Engineer: The target is a LacI family transcriptional regulator from Arthrobacter nitrophenolicus, possibly only one domain of it, and the binder is a nanobody. These are the two starting sequences.

Target: MPAVLADPAPALNAVLAHLARQGHTKVAYARSTAPLGWNSRTETRAVEDAAGRNMEVTLLGPFLPTVESGFAATAEVLRTTAAACVASSTVLALGMLERCKQMGLSVPGQLSLIGCEDNMGATFCSPSLTTLSTPLEEVGLAAARMVTAMVGGSAGAGLRVVVPTALTLRASTAA

Starting nanobody: EVQLVESGGGLVQAGGSLRLSCVASGISSSLYAMAWYRQPPGNERDWVATILGGRPNYADSVKGRFTVSRDNAKNTLYLQMNSLEPEDTATYYCWDPRTDIWGQGTLVTVSS

Folding the sequences together gives this model.
Amino acid sequence: MPAVLADPAPALNAVLAHLARQGHTKVAYARSTAPLGWNSRTETRAVEDAAGRNMEVTLLGPFLPTVESGFAATAEVLRTTAAACVASSTVLALGMLERCKQMGLSVPGQLSLIGCEDNMGATFCSPSLTTLSTPLEEVGLAAARMVTAMVGGSAGAGLRVVVPTALTLRASTAA
Amino acid sequence: EVQLVESGGGLVQAGGSLRLSCVASGISSSLYAMAWYRQPPGNERDWVATILGGRPNYADSVKGRFTVSRDNAKNTLYLQMNSLEPEDTATYYCWDPRTDIWGQGTLVTVSS
């Protein structure tokens, strides 16, 4: 069956490189049970490949993509001694951010926090949330190419269109 | 069995100083992530300071006057409180966010 797939590697490599430049050697990756794309074997491999850059990445979860689950995820991150966390759902990251505020943990000063899926929640929270996402324009172009190939008779059942991911830096990570 | 025991509270004149201690004990105790809170009489518990891996953060009301530190060899968290004001009167608690364990508190009274 033809499919449009997100490639998590570009955004993960970018954010881990950014965190490395800021002096991080340990990063937590809080996996979410979110239904779209970010909790697959491809995601896990991309994280492990990125970690081979002299960075220790600890996989946590999976967690429900809820604000409530953010408390548990924060506690688990603190057990890793990491000072940075990538949460594979922005809703989970927003819950973690709320918990950090309750605890007096400075974001990004004491904990850098990254979400996945770029939505209005990521821009209106304080600090605004650094995100990894699939740009909507790229998804639309991939879908149009797939439809064109199917109408033209050049597509098989194994057609796969891969869309790259991108990093959007905001205030939840250091500049 | 993590336990946190605060000490060092007492009565002090405005402008004075106190140093609070929080001794952590138990199998999984750790000072990596620790916080100080205070509860003024008749009010909610307020955040004072948090330390994560030696990096502190302070509430605006105490910044410049209070200093959090730790001694890992003694498994003790400290809060040095200088230039105390009557508004600093509260029961002070240490908190381990990893285990959600609180100490029993130590009372600080600042007289005018």
């Amino acid at each position: 069956m033809p499919a449009v797939l997100a490639d998590p590697a570009p955004a993960l490599n970018a954010v881990l490189a950014h965190l490395a430049r800021q002096g991080h050697t340990k990063v937590a990756y809080a996996r979410s049970t979110a239904p779209l794309g970010w909790n697959s074997r491809t995601e896990t491999r991309a994280v492990e490949d990125a970690a081979g850059r002299n960075m220790e990445v600890t996989l946590l979860g999976p967690f429900l993509p809820t604000v409530e689950s953010g408390f548990a995820a924060t506690a688990e991150v603190l057990r890793t001694t990491a000072a940075a966390c990538v949460a594979s759902s922005t809703v989970l990251a927003l819950g973690m951010l709320e918990r950090c505020k309750q605890m007096g943990l400075s974001v990004p000063g004491q904990l850098s926090l990254i979400g996945c899926e770029d939505n209005m929640g990521a821009t209106f929270c304080s600090p605004s949330l650094t995100t990894l996402s699939t740009p909507l324009e790229e998804v639309g172009l991939a879908a149009a190419r797939m439809v064109t190939a199917m109408v033209g008779g050049s597509a098989g059942a194994g057609l796969r269109v891969v869309v790259p991911t991108a990093l959007t830096l905001r205030a939840s990570t250091a500049a | 069995e993590v336990q946190l025991v605060e000490s060092g509270g007492g009565l002090v004149q405005a402008g004075g100083s106190l140093r609070l201690s929080c001794v952590a004990s138990g199998i999984s105790s750790s000072l990596y992530a620790m916080a100080w809170y205070r509860q003024p009489p008749g009010n909610e518990r307020d955040w004072v300071a948090t330390i994560l891996g030696g990096r502190p953060n302070y509430a605006d009301s105490v910044k410049g006057r209070f200093t959090v530190s730790r001694d890992n060899a003694k498994n003790t968290l400290y809060l040095q409180m200088n230039s105390l004001e009557p508004e600093d009167t509260a029961t002070y608690y240490c908190w381990d966010p990893r285990t959600d364990i609180w100490g029993q508190g130590t009372l600080v009274t600042v007289s005018s």

How does the starting design sit?

Analyst: Everything said here about structure and binding comes from computed models, not from experiments. Residues are numbered sequentially along each chain, not by an antibody scheme. In the model, the nanobody covers a target surface made of helix residues around Leu78, Arg99 and Met103 and loop residues around Thr81 and Gly104 to Gln110.

From CDR1, the binder's Tyr32 packs on target Thr81 and hydrogen-bonds to its backbone, while Ala33 meets Leu78. In CDR2, Thr50, Leu52, Arg55 and Asn57 line the loop from Gly104 to Gln110. In CDR3, Trp95 packs on Arg99 and Met103, Pro97 on Leu78 and Met103, and Arg98 on Leu78. Framework residues Tyr37 and Trp47 hydrogen-bond to the backbones of Gln102 and Met103.

Engineer: Take Asn57 to Gln together with Trp95 to Tyr. How does this double mutant stack up against the parent sequence on predicted binding?

Analyst: Behind it. Asn57 reaches the backbone of target Gly104 and packs on Ser106, and Trp95 covers Arg99 and Met103. The model finds no dependable placement for either replacement. Tyrosine offers less aromatic surface than tryptophan, which may contribute, but the pair cannot be split.

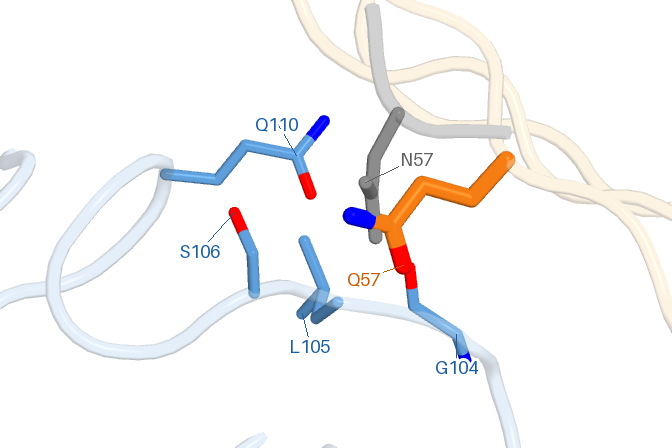
Asn57 to Gln near target residues Gly104, Leu105, Ser106 and Gln110, with the old side chain gray, the new one orange and the target blue. These views use one predicted model apiece and draw its polar contacts as dashes; only those that persist from model to model count as bonds in the text.

Engineer: The parent sequence is unchanged, then. Is complex formation predicted to be favoured or disfavoured by Tyr32 to Thr?

Analyst: Disfavoured. Tyr32 packs on target Thr81 and hydrogen-bonds to its backbone; Thr32 has no reliably modelled position. Threonine is much smaller and has no ring, so in this parent it probably cannot replace those contacts.

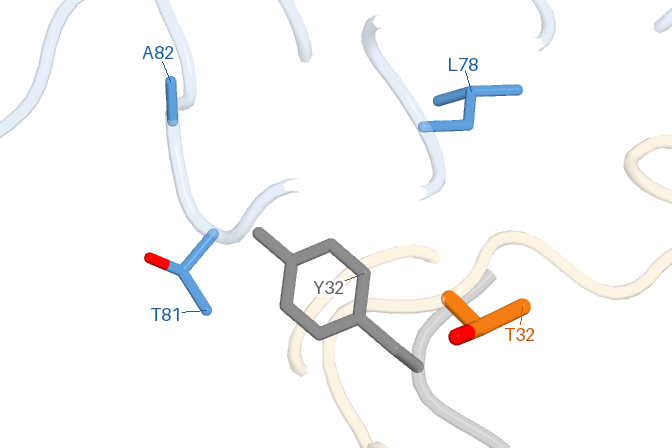
Tyr32 to Thr, with target residues Leu78, Thr81 and Ala82.

Engineer: Now two neighbours in CDR2, Ile51 to Leu and Leu52 to Arg. Is the pair tolerated without loss of predicted affinity?

Analyst: Yes, tolerated, with computed affinity about unchanged, so the parent sequence stays. Residue 51 only grazes target Gln110 before and after. Leu52 packs on Leu105 and Gln110; Arg52 keeps both, adds Leu78, and hydrogen-bonds to the backbones of Ala82 and Gln110. Meanwhile, Tyr32 loses its hydrogen bond to Thr81. The gains and the loss may offset each other.

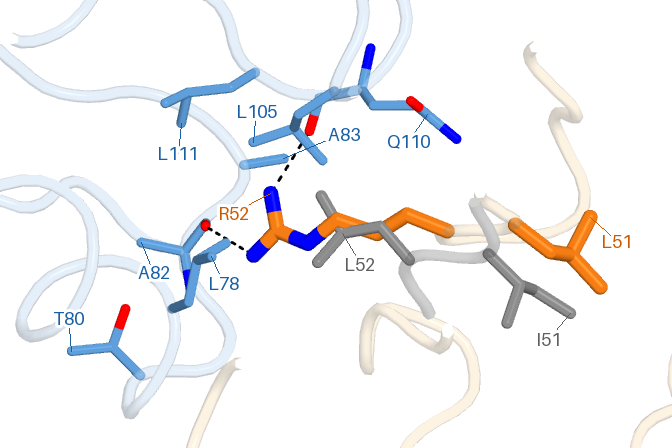
Leu52 to Arg and Ile51 to Leu, with target residues including Leu78, Ala82, Leu105 and Gln110.

Engineer: Asn57 to Arg, alone. How does that mutant stack up on predicted binding?

Analyst: Behind the parent sequence. Asn57 hydrogen-bonds to the backbone of target Gly104 and packs on Ser106, whereas Arg57 cannot be placed with confidence. Arginine is far longer and carries a charge, so it is probably a poor substitute for a compact, neutral side chain here.

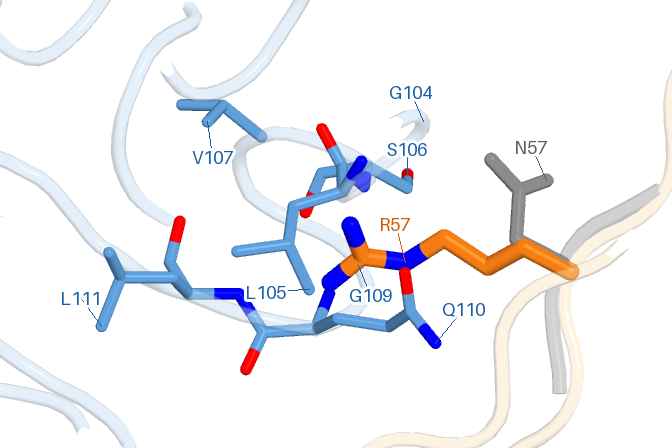
Asn57 to Arg laid onto the earlier design's pose, with target residues including Gly104, Ser106, Gly109 and Gln110.

Engineer: Pro56 to Glu, one position earlier. Does the prediction favour or disfavour complex formation?

Analyst: It disfavours it. Pro56 makes only marginal contact with target Gln110, and Glu56 has no trustworthy placement. So little contact is at stake that the contacts do not explain the drop.

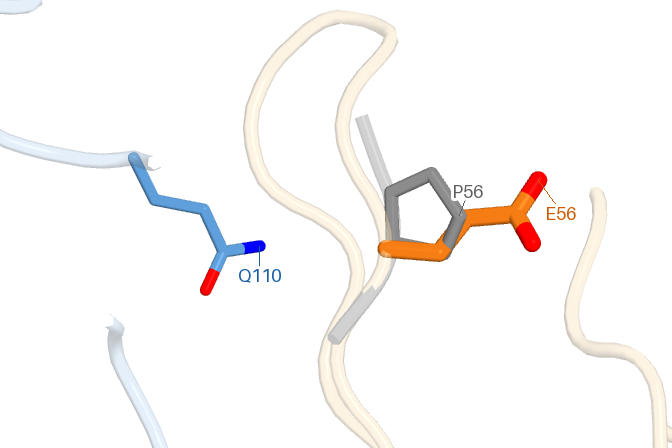
Pro56 to Glu beside target residue Gln110.

Engineer: Tyr32 to Phe with Thr50 to Asn. Are these mutations tolerated without loss of predicted affinity?

Analyst: No, the model expects affinity to be lost. Phenylalanine keeps the ring of Tyr32 but lacks the hydroxyl, so it cannot make the side chain's hydrogen bond to the backbone of Thr81. Thr50 hydrogen-bonds to the backbone of Met103, packs on Gly104 and Leu105, and uses its own backbone to bond Gln110. Neither new residue is placed clearly, and the loss cannot be assigned to one of them.

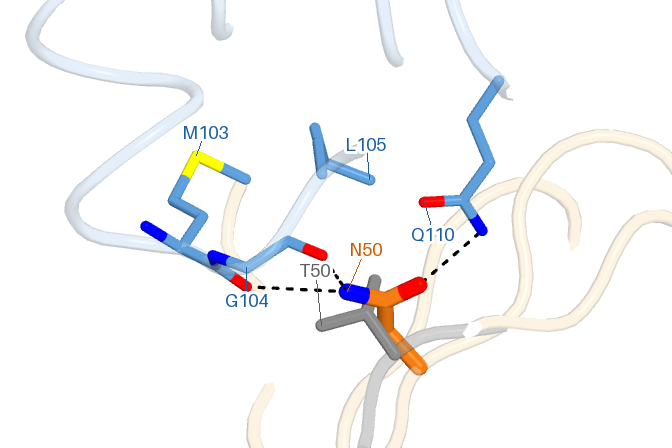
Thr50 to Asn, with target residues Met103, Gly104, Leu105 and Gln110.

Engineer: Back to position 56, with Pro56 to Leu. How does it stack up on predicted binding?

Analyst: Behind the parent sequence. Again a slight touch on target Gln110 gives way to a side chain the model cannot settle. Leucine is uncharged, so glutamate's charge need not be what hurt the earlier mutant. The contacts still give no clear reason.

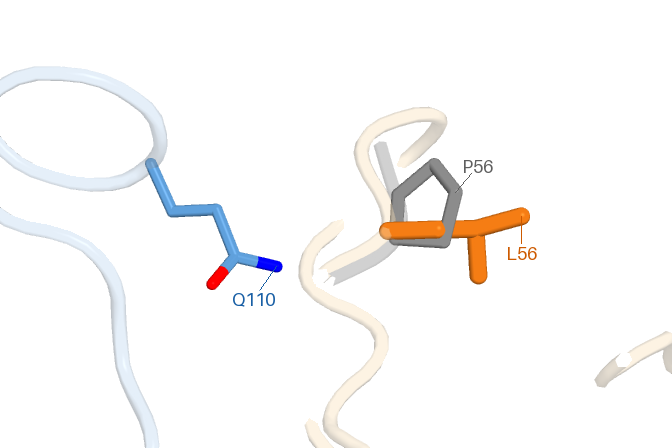
Pro56 to Leu beside target residue Gln110.

Engineer: Ala35 to Gly together with Thr99 to Glu. Is complex formation predicted to be favoured or disfavoured?

Analyst: Favoured, by a large margin, and the double mutant becomes the parent sequence. Neither original residue has a steady target contact, and Gly35 has none either. Glu99, in CDR3, forms a salt bridge with target Arg79. Opposite charges attract, so this is the likeliest source of the gain, although the two mutations are never separated.

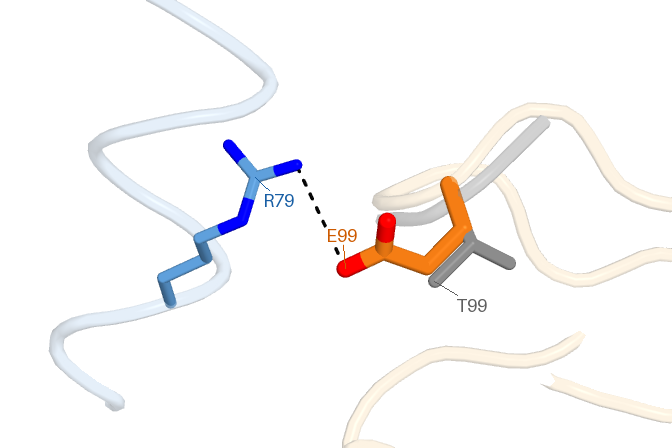
Thr99 to Glu facing target residue Arg79.

Engineer: With Gly35 and Glu99 in place, is Arg98 to Tyr tolerated without loss of predicted affinity?

Analyst: No, a large loss is predicted. Arg98 packs on target Leu78 and Arg79, and its own backbone hydrogen-bonds to Arg79. Tyr98 has no confidently modelled contacts. A rigid aromatic ring probably cannot stand in for arginine's long, flexible chain here.

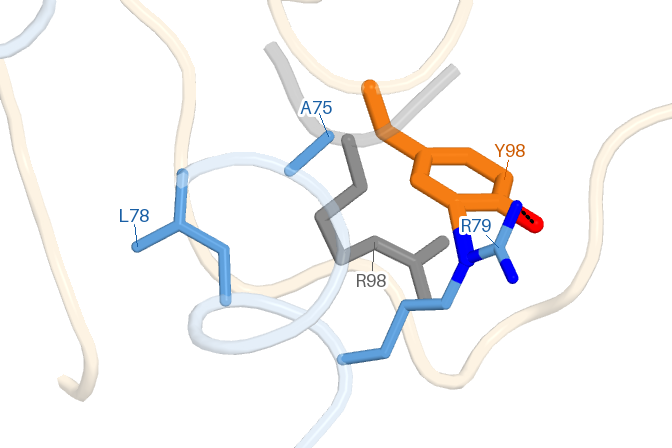
Arg98 to Tyr, with target residues Ala75, Leu78 and Arg79.

Engineer: Arg55 to Thr. How does this mutant stack up on predicted binding?

Analyst: Roughly level, so the parent sequence stays. The side chain of Arg55 hydrogen-bonds to the backbones of target Gly109 and Gln110. Thr55 gives those up but packs on Gln110, and the bond from the residue's own backbone to Gln110 survives. That shared bond may be why the shorter side chain is acceptable.

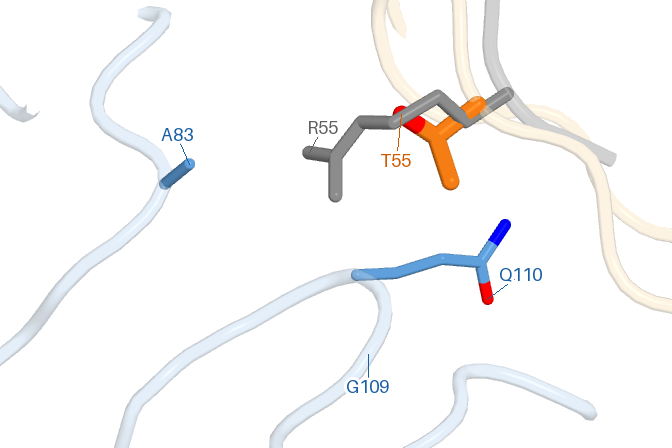
Arg55 to Thr, with target residues Ala83, Gly109 and Gln110.

Engineer: Tyr32 to Lys with Leu52 to Thr. Does the prediction favour or disfavour complex formation?

Analyst: It strongly disfavours it. Tyr32 holds target Thr81, and Leu52 packs on Leu105 and Gln110; neither replacement has a dependable position. Threonine offers less greasy surface than leucine, which may weaken the packing, but the pair does not show how much each mutation costs.

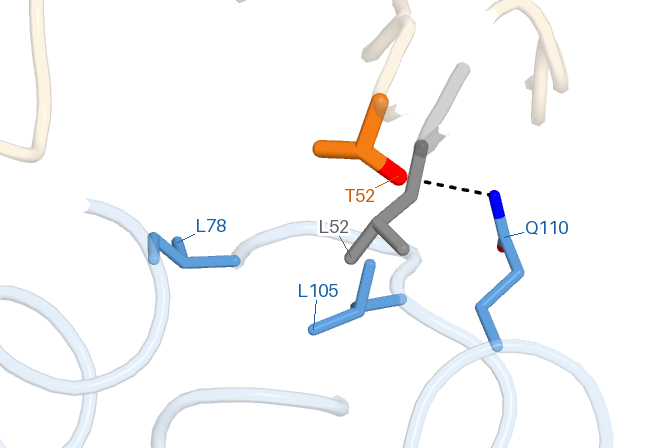
Leu52 to Thr, with target residues Leu78, Leu105 and Gln110.

Engineer: Thr50 to Tyr with Arg55 to Asn. Are they tolerated without loss of predicted affinity?

Analyst: No, the computed loss is large. Thr50 hydrogen-bonds to the backbone of target Met103, and Arg55 to those of Gly109 and Gln110; both also bond Gln110 through their own backbones. None of this is reliably kept. Tyrosine is much bulkier than threonine and may not fit at position 50, though the pair leaves that unproven.

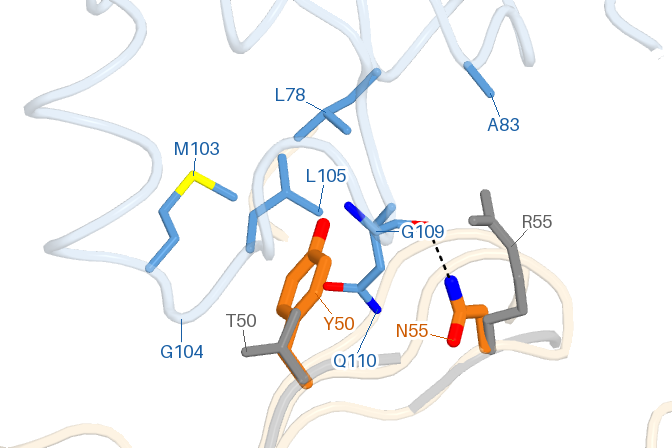
Thr50 to Tyr and Arg55 to Asn, with target residues including Met103, Gly104, Gly109 and Gln110.

Engineer: Tyr32 to Asn, alone. How does it stack up on predicted binding?

Analyst: Behind the parent sequence. Asn32 does make a hydrogen bond, to the backbone of target Thr80 instead of Thr81, but the packing on Thr81 is gone. One polar contact probably does not make up for the lost ring in this parent.

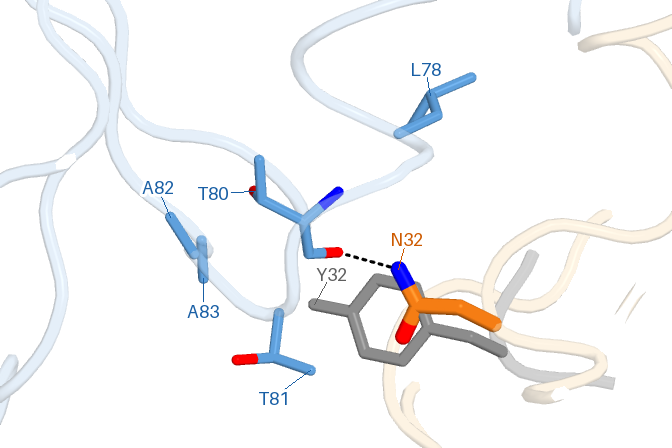
Tyr32 to Asn, with target residues including Leu78, Thr80, Thr81 and Ala82.

Engineer: Pro97 to Leu, in CDR3. Is complex formation predicted to be favoured or disfavoured?

Analyst: Favoured, by a plain margin, and Leu97 joins the parent sequence. Pro97 packs on target Leu78 and Met103; Leu97 packs on Met103 and Leu105. Nearby, Tyr37 and Thr50 exchange some hydrogen bonds for others along the same stretch of target. Leucine's flexible, greasy side chain plausibly suits these hydrophobic neighbours.

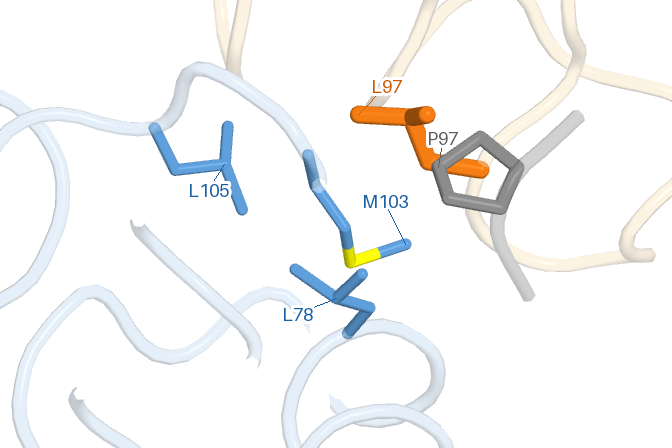
Pro97 to Leu, with target residues Leu78, Met103 and Leu105.

Engineer: Tyr32 to Ser with Arg55 to Lys. Is the pair tolerated without loss of predicted affinity?

Analyst: Yes, with computed affinity about unchanged, and the parent sequence stays. Ser32 loses the packing on target Thr81 and only skims Leu78. Lys55 keeps the bond from its own backbone to Gln110 but not the side chain's bond there. Lysine preserves the positive charge, which may help, but a cost at one position could be hidden by a gain at the other.

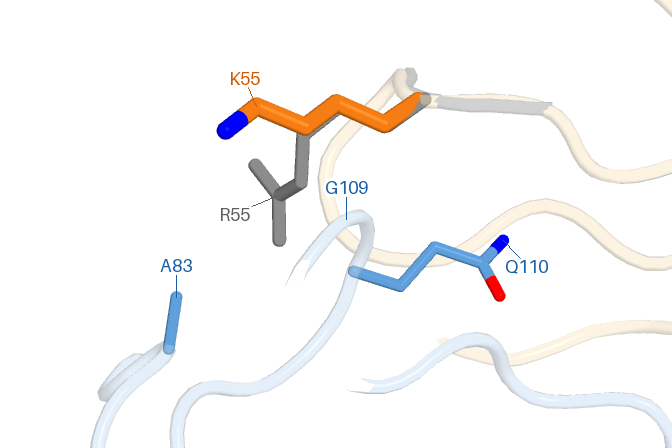
Arg55 to Lys, with target residues Ala83, Gly109 and Gln110.

Engineer: Leu52 to Tyr with Arg55 to Lys. How does this double mutant stack up on predicted binding?

Analyst: Ahead of the parent sequence, plainly, and it takes over that role. Leu52 packs on target Leu78, Leu105 and Gln110. Tyr52 keeps all three, adds Thr81 and Ala82, and hydrogen-bonds to the backbone of Ala82. The side chain of Lys55 bonds to the backbone of Gly109. Tyr32 loses its hydrogen bond to Thr81 but still packs there. Tyrosine's broad, partly polar ring is a likely contributor, but the gain belongs to the pair.

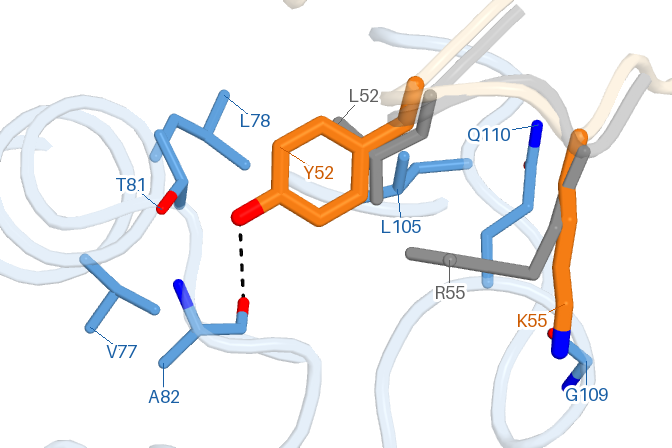
Leu52 to Tyr and Arg55 to Lys, with target residues including Leu78, Thr81, Ala82, Leu105 and Gly109.

Engineer: Tyr32 to Gln, on that background. Does the prediction favour or disfavour complex formation?

Analyst: Neither; predicted formation is about unaffected, and the parent sequence stays. Tyr32 now only packs on target Thr81, and Gln32 scarcely reaches it. With no hydrogen bond left to lose, the swap probably costs less here.

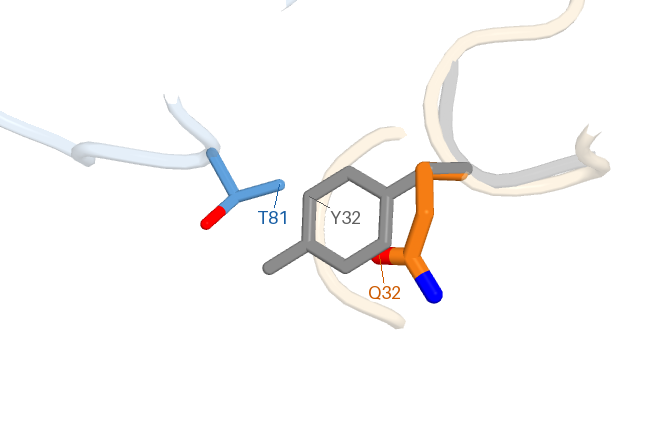
Tyr32 to Gln beside target residue Thr81.

Engineer: Which design is the overall best, and what does it carry?

Analyst: The parent sequence from that last comparison, with Gly35, Tyr52, Lys55, Leu97 and Glu99. Its predicted binding is far better than the starting design's, and its modelled interface is confident.

Final nanobody: EVQLVESGGGLVQAGGSLRLSCVASGISSSLYAMGWYRQPPGNERDWVATIYGGKPNYADSVKGRFTVSRDNAKNTLYLQMNSLEPEDTATYYCWDLREDIWGQGTLVTVSS

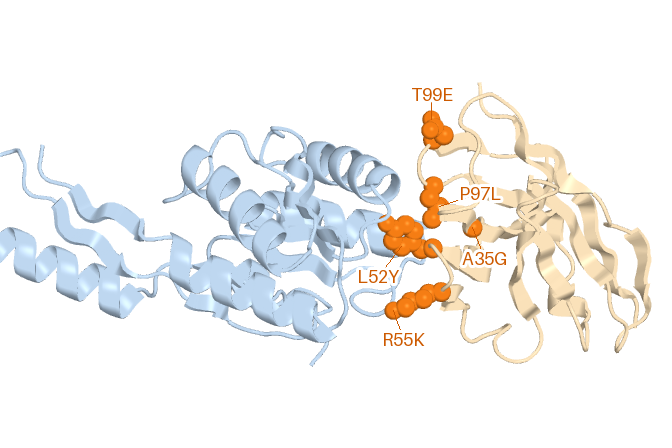
The whole final complex, with the target pale blue, the binder pale orange and the side chains that differ from the start shown as orange spheres.

Engineer: So what does this target want from a binder?

Analyst: The predictions favor an acid at binder position 99, facing target Arg79, although that gain arrives together with Gly35. Beside it, they favor keeping Arg98: tyrosine there is costly, even though arginine sits close to the like-charged Arg79. Position 97 suits a flexible hydrophobic side chain against Met103.

In CDR2, position 52 favors a broad side chain that can both pack and hydrogen-bond around Leu78, Ala82 and Leu105. Tyrosine does well there alongside Lys55, arginine holds level alongside Leu51, and threonine appears only in a poor pair. Keeping Thr50, Asn57 and Pro56 looks prudent. Both changes at 50 come in losing pairs, arginine at 57 loses on its own, and both replacements at 56 lose without a clear reason. Trp95 is also worth keeping, though its only test is a paired one.

Position 55 is more forgiving: threonine is level, and lysine appears in a level pair and a better one. Position 32 depends on its surroundings. Threonine and asparagine lose in earlier parents, while glutamine is level in the final one, so tyrosine remains a sound default but not a strict need.